The target is an alcohol dehydrogenase catalytic domain-containing protein from Bacillales, and the sequence shown may be a single domain of it. The binding site spans a short helical stretch and several loops, mixing charged and polar groups with exposed aromatic and aliphatic side chains. The binder is a 118-residue nanobody.

Target sequence: MKALKLYGVEDLRYEDNEKPVIESANDVIVKVRATGICGSDTSRYKKMGPYIQGMPFGHEFSGVVDAIGSDVTHVNLGDKVTGCPAIPCYQCEYCLKGEYARCEKLFVIGSYEPGSFAEYVKLPAQNVL

Starting nanobody: QVQLQESGGGLVQAGGSLRLSCAASGTLRDLEWVGWYRQAPGKERELVAGINIRDMTNYADSVKSRFTISRDNAKNTVYLQMNSLKPEDTAVYYCAAVSIRDAYYDYWGQGTQVTVSS

In silico complex, binder last:
């Protein structure tokens, strides 16, 4: 798939990247139709550089469900969806209590795993709306 | 609203070591990224090393194997251990961070001078 990959400050390249695949029963893959740019994306491009070399970033998107894991029940293939960009671990003490904002390993799409500046993005079913 | 304070810079001979500290005014768990950046006279600011909230690291090729970034959440401090220092490592070193809670702002320290003499 095509993606925008960051290799350095202001070094953003339009290249082939590995398409995401279902790996967990809770995974959803979304075909990106639109992606937003916010201040943190501008800061990463102009000042911070890549957190992970060559990884696509971006965290605001809408699109169409392309694939779902076996445990996914609230969305179906072809559904028009958006994503909540903050991803809890779903396994720590706070997550097990449903207090996801307090997750000890909370991250934003594009900071740790590939983001929405690509043709496809993968995220947990609970983050798909 | 995050304040970052660098310390540990100074003058050192080539082959020596320094440890830089970046103390944050808030909790490091709110910082999705903390990076050390450096700027030598007449050059552009460059990333030296960074660490994300999941402890994944990124290093500039010129400092790989010589520098180590680490995080101490209890002390709200990020460290840069710099070993086998070279005159080309001479620069002002800046700590910078991005908050999960304040995604529109990047925060920068004042910088600390590192000078490596031959």
């Amino acid at each position: 798939m095509k993606a925008l990959k960051l290799y350095g400050v202001e070094d953003l390249r339009y290249e082939d990247n590995e398409k995401p695949v279902i790996e967990s029963a809770n995974d959803v893959i979304v075909k990106v139709r639109a992606t937003g740019i916010c201040g943190s994306d501008t800061s990463r491009y102009k000042k911070m550089g890549p957190y992970i070399q060559g990884m696509p970033f971006g965290h605001e998107f809408s699109g169409v469900v392309d694939a779902i894991g076996s445990d996914v029940t609230h969305v179906n293939l072809g559904d028009k969806v958006t994503g909540c960009p903050a991803i809890p671990c779903y396994q720590c003490e706070y997550c097990l209590k449903g207090e996801y904002a307090r997750c000890e390993k909370l991250f934003v799409i594009g900071s740790y795993e590939p983001g929405s500046f690509a043709e496809y993005v993968k995220l947990p079913a609970q983050n798909v709306l | 609203q995050v304040q970052l304070q660098e310390s540990g810079g100074g003058l050192v001979q080539a082959g020596g070591s320094l440890r830089l500290s970046c103390a944050a005014s808030g909790t490091l768990r709110d910082l999705e990224w903390v990076g050390w950046y450096r700027q030598a006279p007449g050059k552009e600011r460059e990333l030296v090393a960074g660490i994300n909230i999941r402890d994944m690291t990124n290093y500039a090729d010129s400092v790989k194997s010589r520098f180590t970034i680490s995080r101490d959440n209890a002390k709200n401090t990020v460290y840069l251990q710099m070993n086998s220092l070279k005159p080309e490592d001479t620069a002002v070193y800046y700590c910078a961070a991005v908050s999960i809670r304040d995604a529109y702002y990047d925060y920068w320290g004042q910088g600390t001078q590192v000078t490596v003499s031959s």

Residues are numbered sequentially along each chain, not by an antibody scheme. All structures and effects described here are computed predictions of the interface, not measurements. Each step makes substitutions in the running best, initially the starting nanobody, and is compared with it.

## Step 1: R29V+E32L

In CDR1, Arg29 grazes target Glu104, while Glu32 packs against target Tyr51 and hydrogen-bonds to Ser111. The variant is expected to be a weaker binder. Val29 finds no stable partner, and Leu32 rests on Ser111 but cannot hydrogen-bond through its side chain, a plausible cost. The starting design remains the running best.

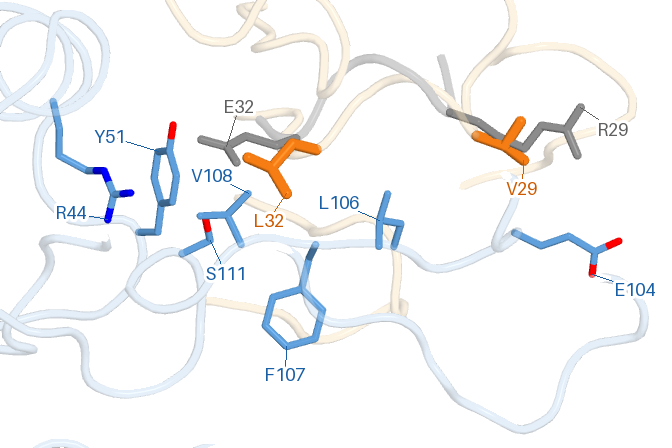
R29V+E32L near target Tyr51, Glu104 and Ser111, with old side chains gray, new ones orange and target residues blue. In every panel, a dashed line is a polar contact in that particular model; the discussion ignores those that don't recur across predictions.

## Step 2: N52Q

Asn52, in CDR2, makes only marginal contact with target Ser111 and Tyr112. With glutamine here, the nanobody is expected to be a stronger binder. Gln52 packs against Tyr112, probably because its extra methylene spans the gap while preserving the polar amide. This design becomes the running best.

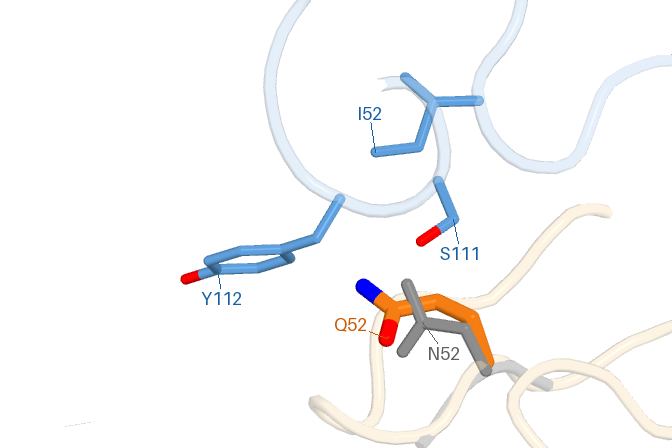
N52Q beside target Ile52, Ser111 and Tyr112.

## Step 3: M56L+N58S

In CDR2, Met56 lies against target Ile52 and Tyr112, and Asn58 hydrogen-bonds to the target's Pro50 backbone. The pair is expected to give a weaker binder and is dropped. Leu56 keeps both partners, whereas Ser58 only brushes Tyr51. Serine may be too short to reach Pro50, although the two effects cannot be separated.

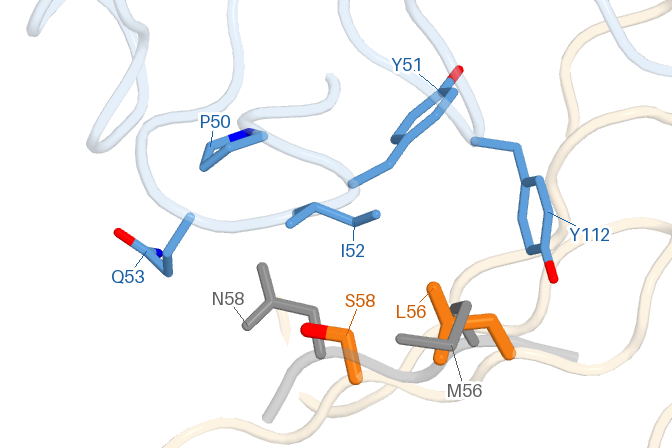
M56L+N58S with target Pro50, Tyr51, Ile52 and Tyr112.

## Step 4: R54W+N58L

Arg54, in CDR2, hydrogen-bonds to the backbone of target Lys105 and packs against that residue, Phe107 and Tyr112. Asn58 bonds to target Pro50. A much weaker binder is expected, so neither substitution is kept. Trp54 preserves the packing, but both hydrogen bonds disappear and binder Met56 loses its contacts. New hydrogen bonds to target Tyr51 and Tyr112 apparently do not compensate.

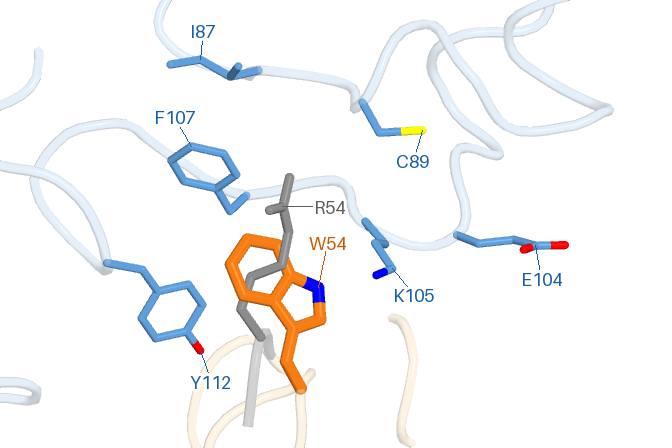
R54W beside target Lys105, Phe107 and Tyr112.

## Step 5: W33Y

Trp33, in CDR1, packs against target Tyr51. The tyrosine variant is expected to be a much weaker binder and is set aside. Tyr33 touches both Tyr51 and Met48, while binder Glu32 loses contact with Tyr51. The contacts do not explain so large a drop, though the broader indole ring may fit this surface better.

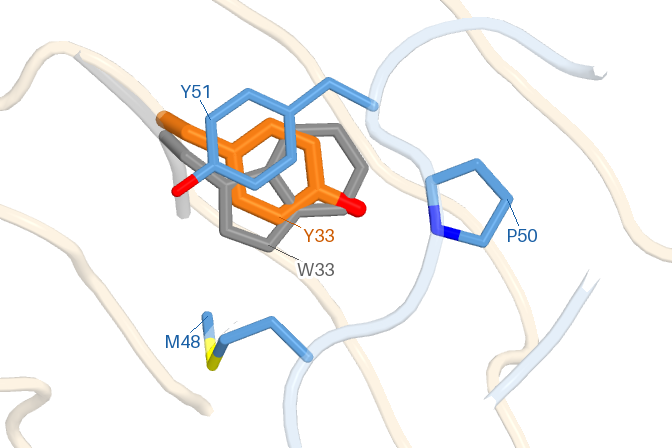
W33Y with target Met48, Pro50 and Tyr51.

## Step 6: N58V+A103P

Asn58 holds the backbone of target Pro50, and Ala103, in CDR3, just reaches target Ser40. These substitutions are expected to make a much weaker binder and are discarded. Val58 trades the hydrogen bond for packing on Tyr51, and Pro103 remains marginal at Ser40. The lost bond, proline's constraint on the loop, or both could be responsible.

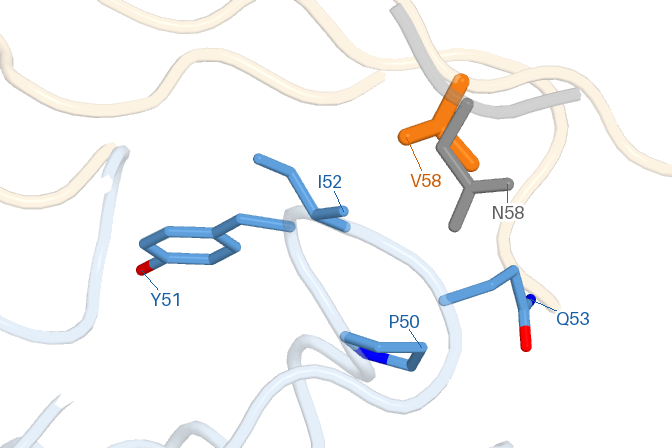
N58V near target Pro50, Tyr51 and Gln53.

## Step 7: W33P

This step again replaces Trp33, the partner of target Tyr51. The result is expected to be a much weaker binder, and the running best stands. No reliable binding arrangement is predicted, so contacts cannot be assigned. Proline removes the aromatic surface and may also distort the backbone.

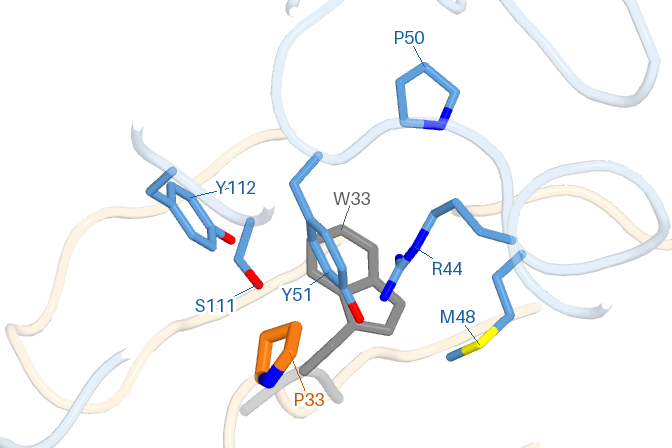
W33P with target Met48, Pro50 and Tyr51.

## Step 8: R29Y+Y104L

Arg29 lightly touches target Tyr94 and Glu104, while binder Tyr104, in CDR3, skims target Cys38 and Ser40. The combination is expected to be a stronger binder. Tyr29 packs against Glu104, Leu104 settles against Ser40 and Val108, and binder Gln52 gains packing and a hydrogen bond at Ser111. Firmer contact at both positions probably helps, though neither substitution can be credited alone. Both join N52Q in the running best.

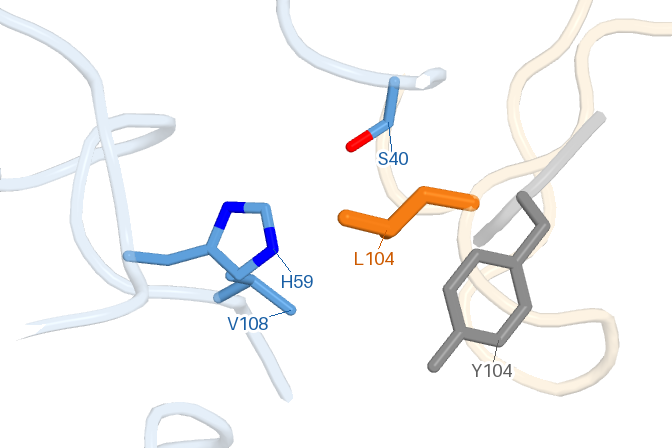
Y104L near target Ser40, His59 and Val108, with the old binder overlaid on the new pose.

## Step 9: R54K

Arg54 combines its bond to the target's Lys105 backbone with packing on Lys105, Phe107 and Tyr112. With lysine, a weaker binder is expected, and arginine stays. Lys54 keeps the aromatic partners but loses Lys105, and binder Gln52 releases Ser111. Positive charge alone thus seems insufficient, and arginine's reach and hydrogen-bonding geometry probably matter.

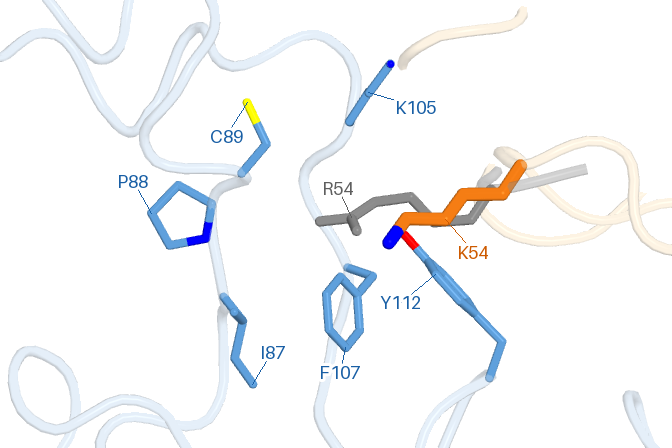
R54K beside target Lys105, Phe107 and Tyr112.

## Step 10: R54S+L104W

Arg54 engages target Lys105, Phe107 and Tyr112, and Leu104 sits against target Ser40 and Val108. This variant is expected to be a much weaker binder and is not retained. Ser54 touches only Phe107, and binder Glu32 loses a hydrogen bond to the Val108 backbone. Trp104 keeps leucine's partners, so shortening residue 54 is the likelier cause, although the added bulk may contribute.

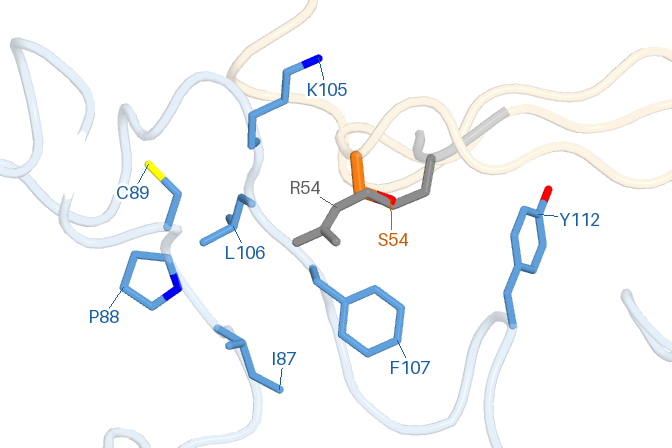
R54S with target Lys105, Phe107 and Tyr112.

## Step 11: N58D+D106L

Asn58 bonds to target Pro50 and packs against Gln53. Asp106, in CDR3, hydrogen-bonds to target Ser43, forms a salt bridge with Lys47 and packs against Met48. Replacing both is expected to yield a much weaker binder, so both stay. Asp58, which cannot donate a side-chain hydrogen bond to a carbonyl, shifts to the target's Ile52 and Gln53 backbone. Leu106 merely grazes Ser43 and Met48. Either loss of polar pairing could account for the decline.

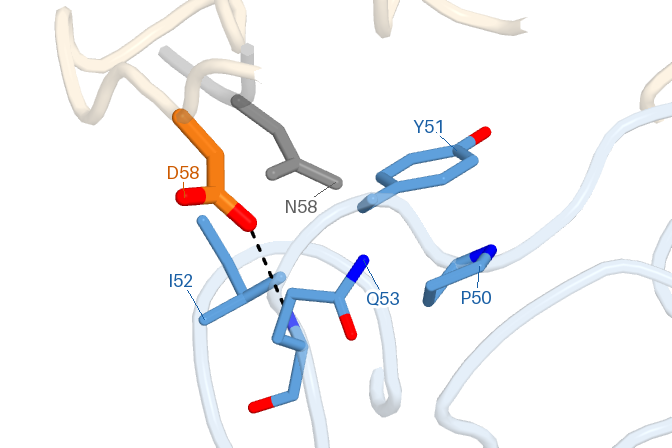
N58D near target Pro50, Ile52 and Gln53.

## Step 12: L104T+D106S

Leu104 contacts target Ser40 and Val108, and Asp106 engages target Ser43, Lys47 and Met48. The nanobody is expected to be a weaker binder, and the pair is dropped. Thr104 packs only on Gly39 and Ser106 only on Met48. Reduced hydrophobic contact and the missing salt bridge may both contribute.

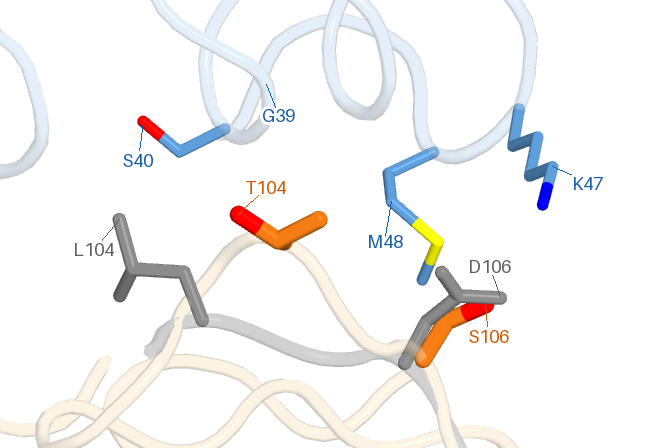
L104T+D106S with target Gly39, Ser40, Lys47 and Met48, the old binder overlaid on the new pose.

## Step 13: Y29S+R101H

Tyr29 rests on target Glu104, and Arg101, in CDR3, hydrogen-bonds to the backbone of target Ala101. The expectation is a much weaker binder, leaving the running best unchanged. Ser29 has no lasting contact, His101 scarcely reaches Ala101, and binder Gln52 loses Ser111. Both replacements may be too short for their partners.

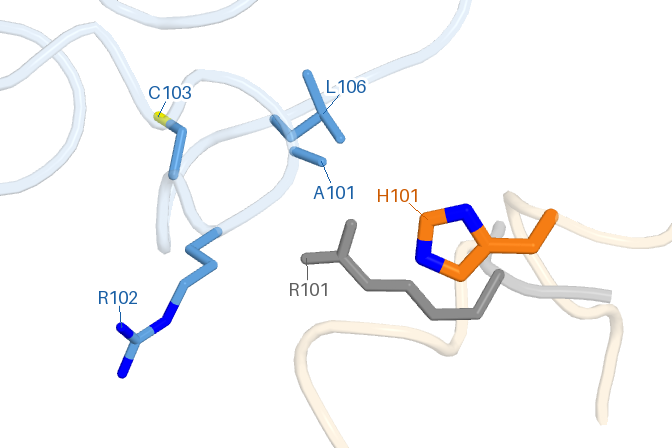
R101H near target Ala101, Arg102 and Cys103.

## Step 14: A96N+R101M

In CDR3, Ala96 lies at the edge of target Met48, and Arg101 bonds to target Ala101. This design is expected to be a much weaker binder and is abandoned. Asn96 packs on Met48, and Met101 packs on Ala101 without the hydrogen bond. That loss may matter, as may placing a larger, polar residue against methionine.

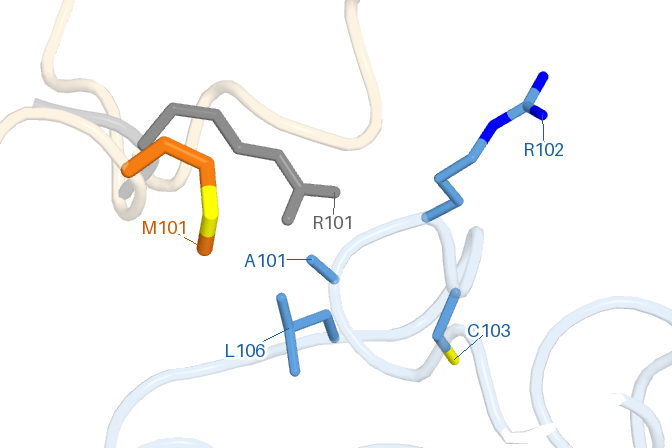
R101M beside target Ala101, Arg102 and Leu106.

## Step 15: Y29G

Tyr29 packs against target Glu104. Removing its side chain is expected to produce a weaker binder, so tyrosine is kept. Gly29 makes no persistent contact, and binder Gln52 loses its hydrogen bond to Ser111. This single substitution suggests that the ring contributes, although glycine may also loosen CDR1.

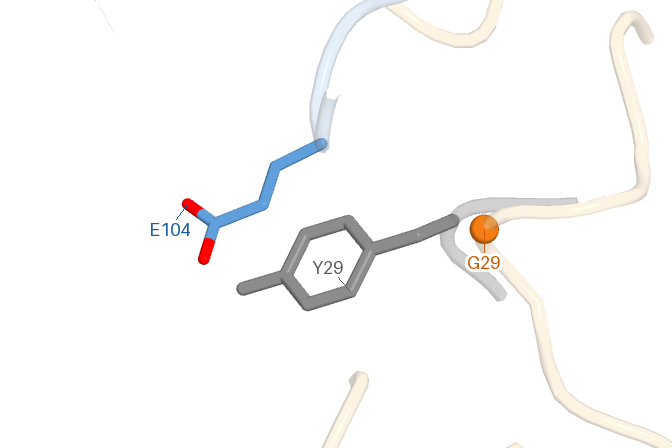
Y29G beside target Glu104.

## Step 16: E32L+R101D

Glu32 hydrogen-bonds to the target's Val108 backbone and to Ser111, against which it also packs. Arg101 bonds to target Ala101. A much weaker binder is expected, and neither change is adopted. The predicted placement is too uncertain to assign contacts. Leucine removes a hydrogen-bond acceptor and aspartate reverses a charge, and either could unsettle the interface.

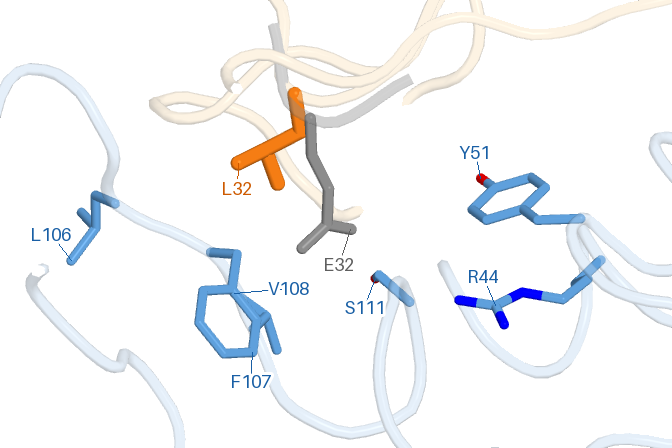
E32L with target Tyr51, Val108 and Ser111.

## Step 17: E32M

Glu32, with its hydrogen bonds to target Val108 and Ser111, is now replaced alone. The methionine variant is expected to be a much weaker binder and is discarded. Met32 packs against Phe107, Val108 and Ser111 but makes neither bond. As with leucine, hydrophobic contact appears to be a poor substitute for the carboxylate.

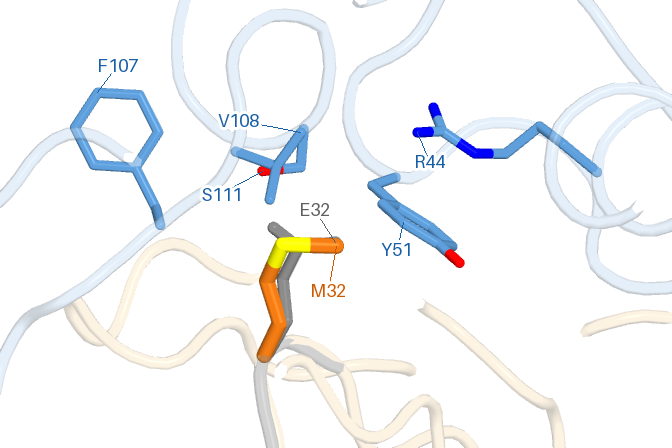
E32M beside target Phe107, Val108 and Ser111.

## What the target favors

The best design overall, from step 8, carries R29Y+N52Q+Y104L. It is expected to be a much stronger binder than the starting nanobody, and its interface is predicted with confidence.

Final nanobody: QVQLQESGGGLVQAGGSLRLSCAASGTLYDLEWVGWYRQAPGKERELVAGIQIRDMTNYADSVKSRFTISRDNAKNTVYLQMNSLKPEDTAVYYCAAVSIRDALYDYWGQGTQVTVSS

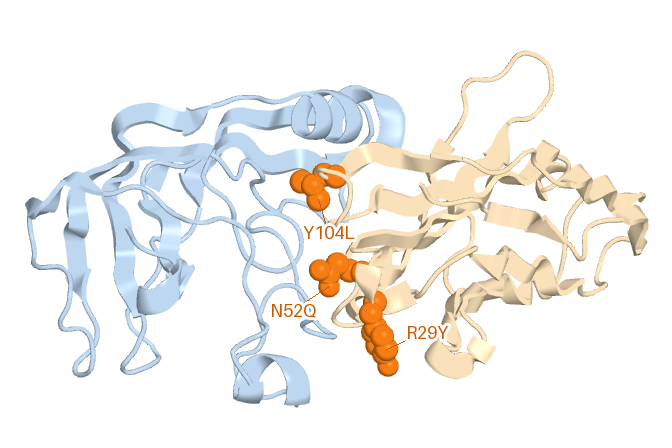
The final complex, with the target pale blue, the binder pale orange and side chains that differ from the start as orange spheres.

The predictions favor polar side chains that reach specific partners. On the binder, these are glutamate at 32 for target Val108 and Ser111, glutamine at 52 for Ser111 and Tyr112, and arginine at 54 for the Lys105 backbone and nearby aromatic rings. Asn58, Arg101 and Asp106 also appear worth keeping, for the target's Pro50 backbone, Ala101 backbone and Ser43 and Lys47, respectively, although they were changed only in pairs.

For packing, the predictions favor tryptophan at 33 against target Tyr51, tyrosine at 29 against Glu104 and, less certainly, leucine at 104 against Ser40 and Val108. Binder Tyr37, Ile53, Val98 and Ile100 add contacts but remain untested.

The changes to avoid are trading hydrogen bonds for hydrophobic bulk, shortening side chains that already reach the target, and assuming that a similar residue will serve: even W33Y and R54K are expected to give weaker binders.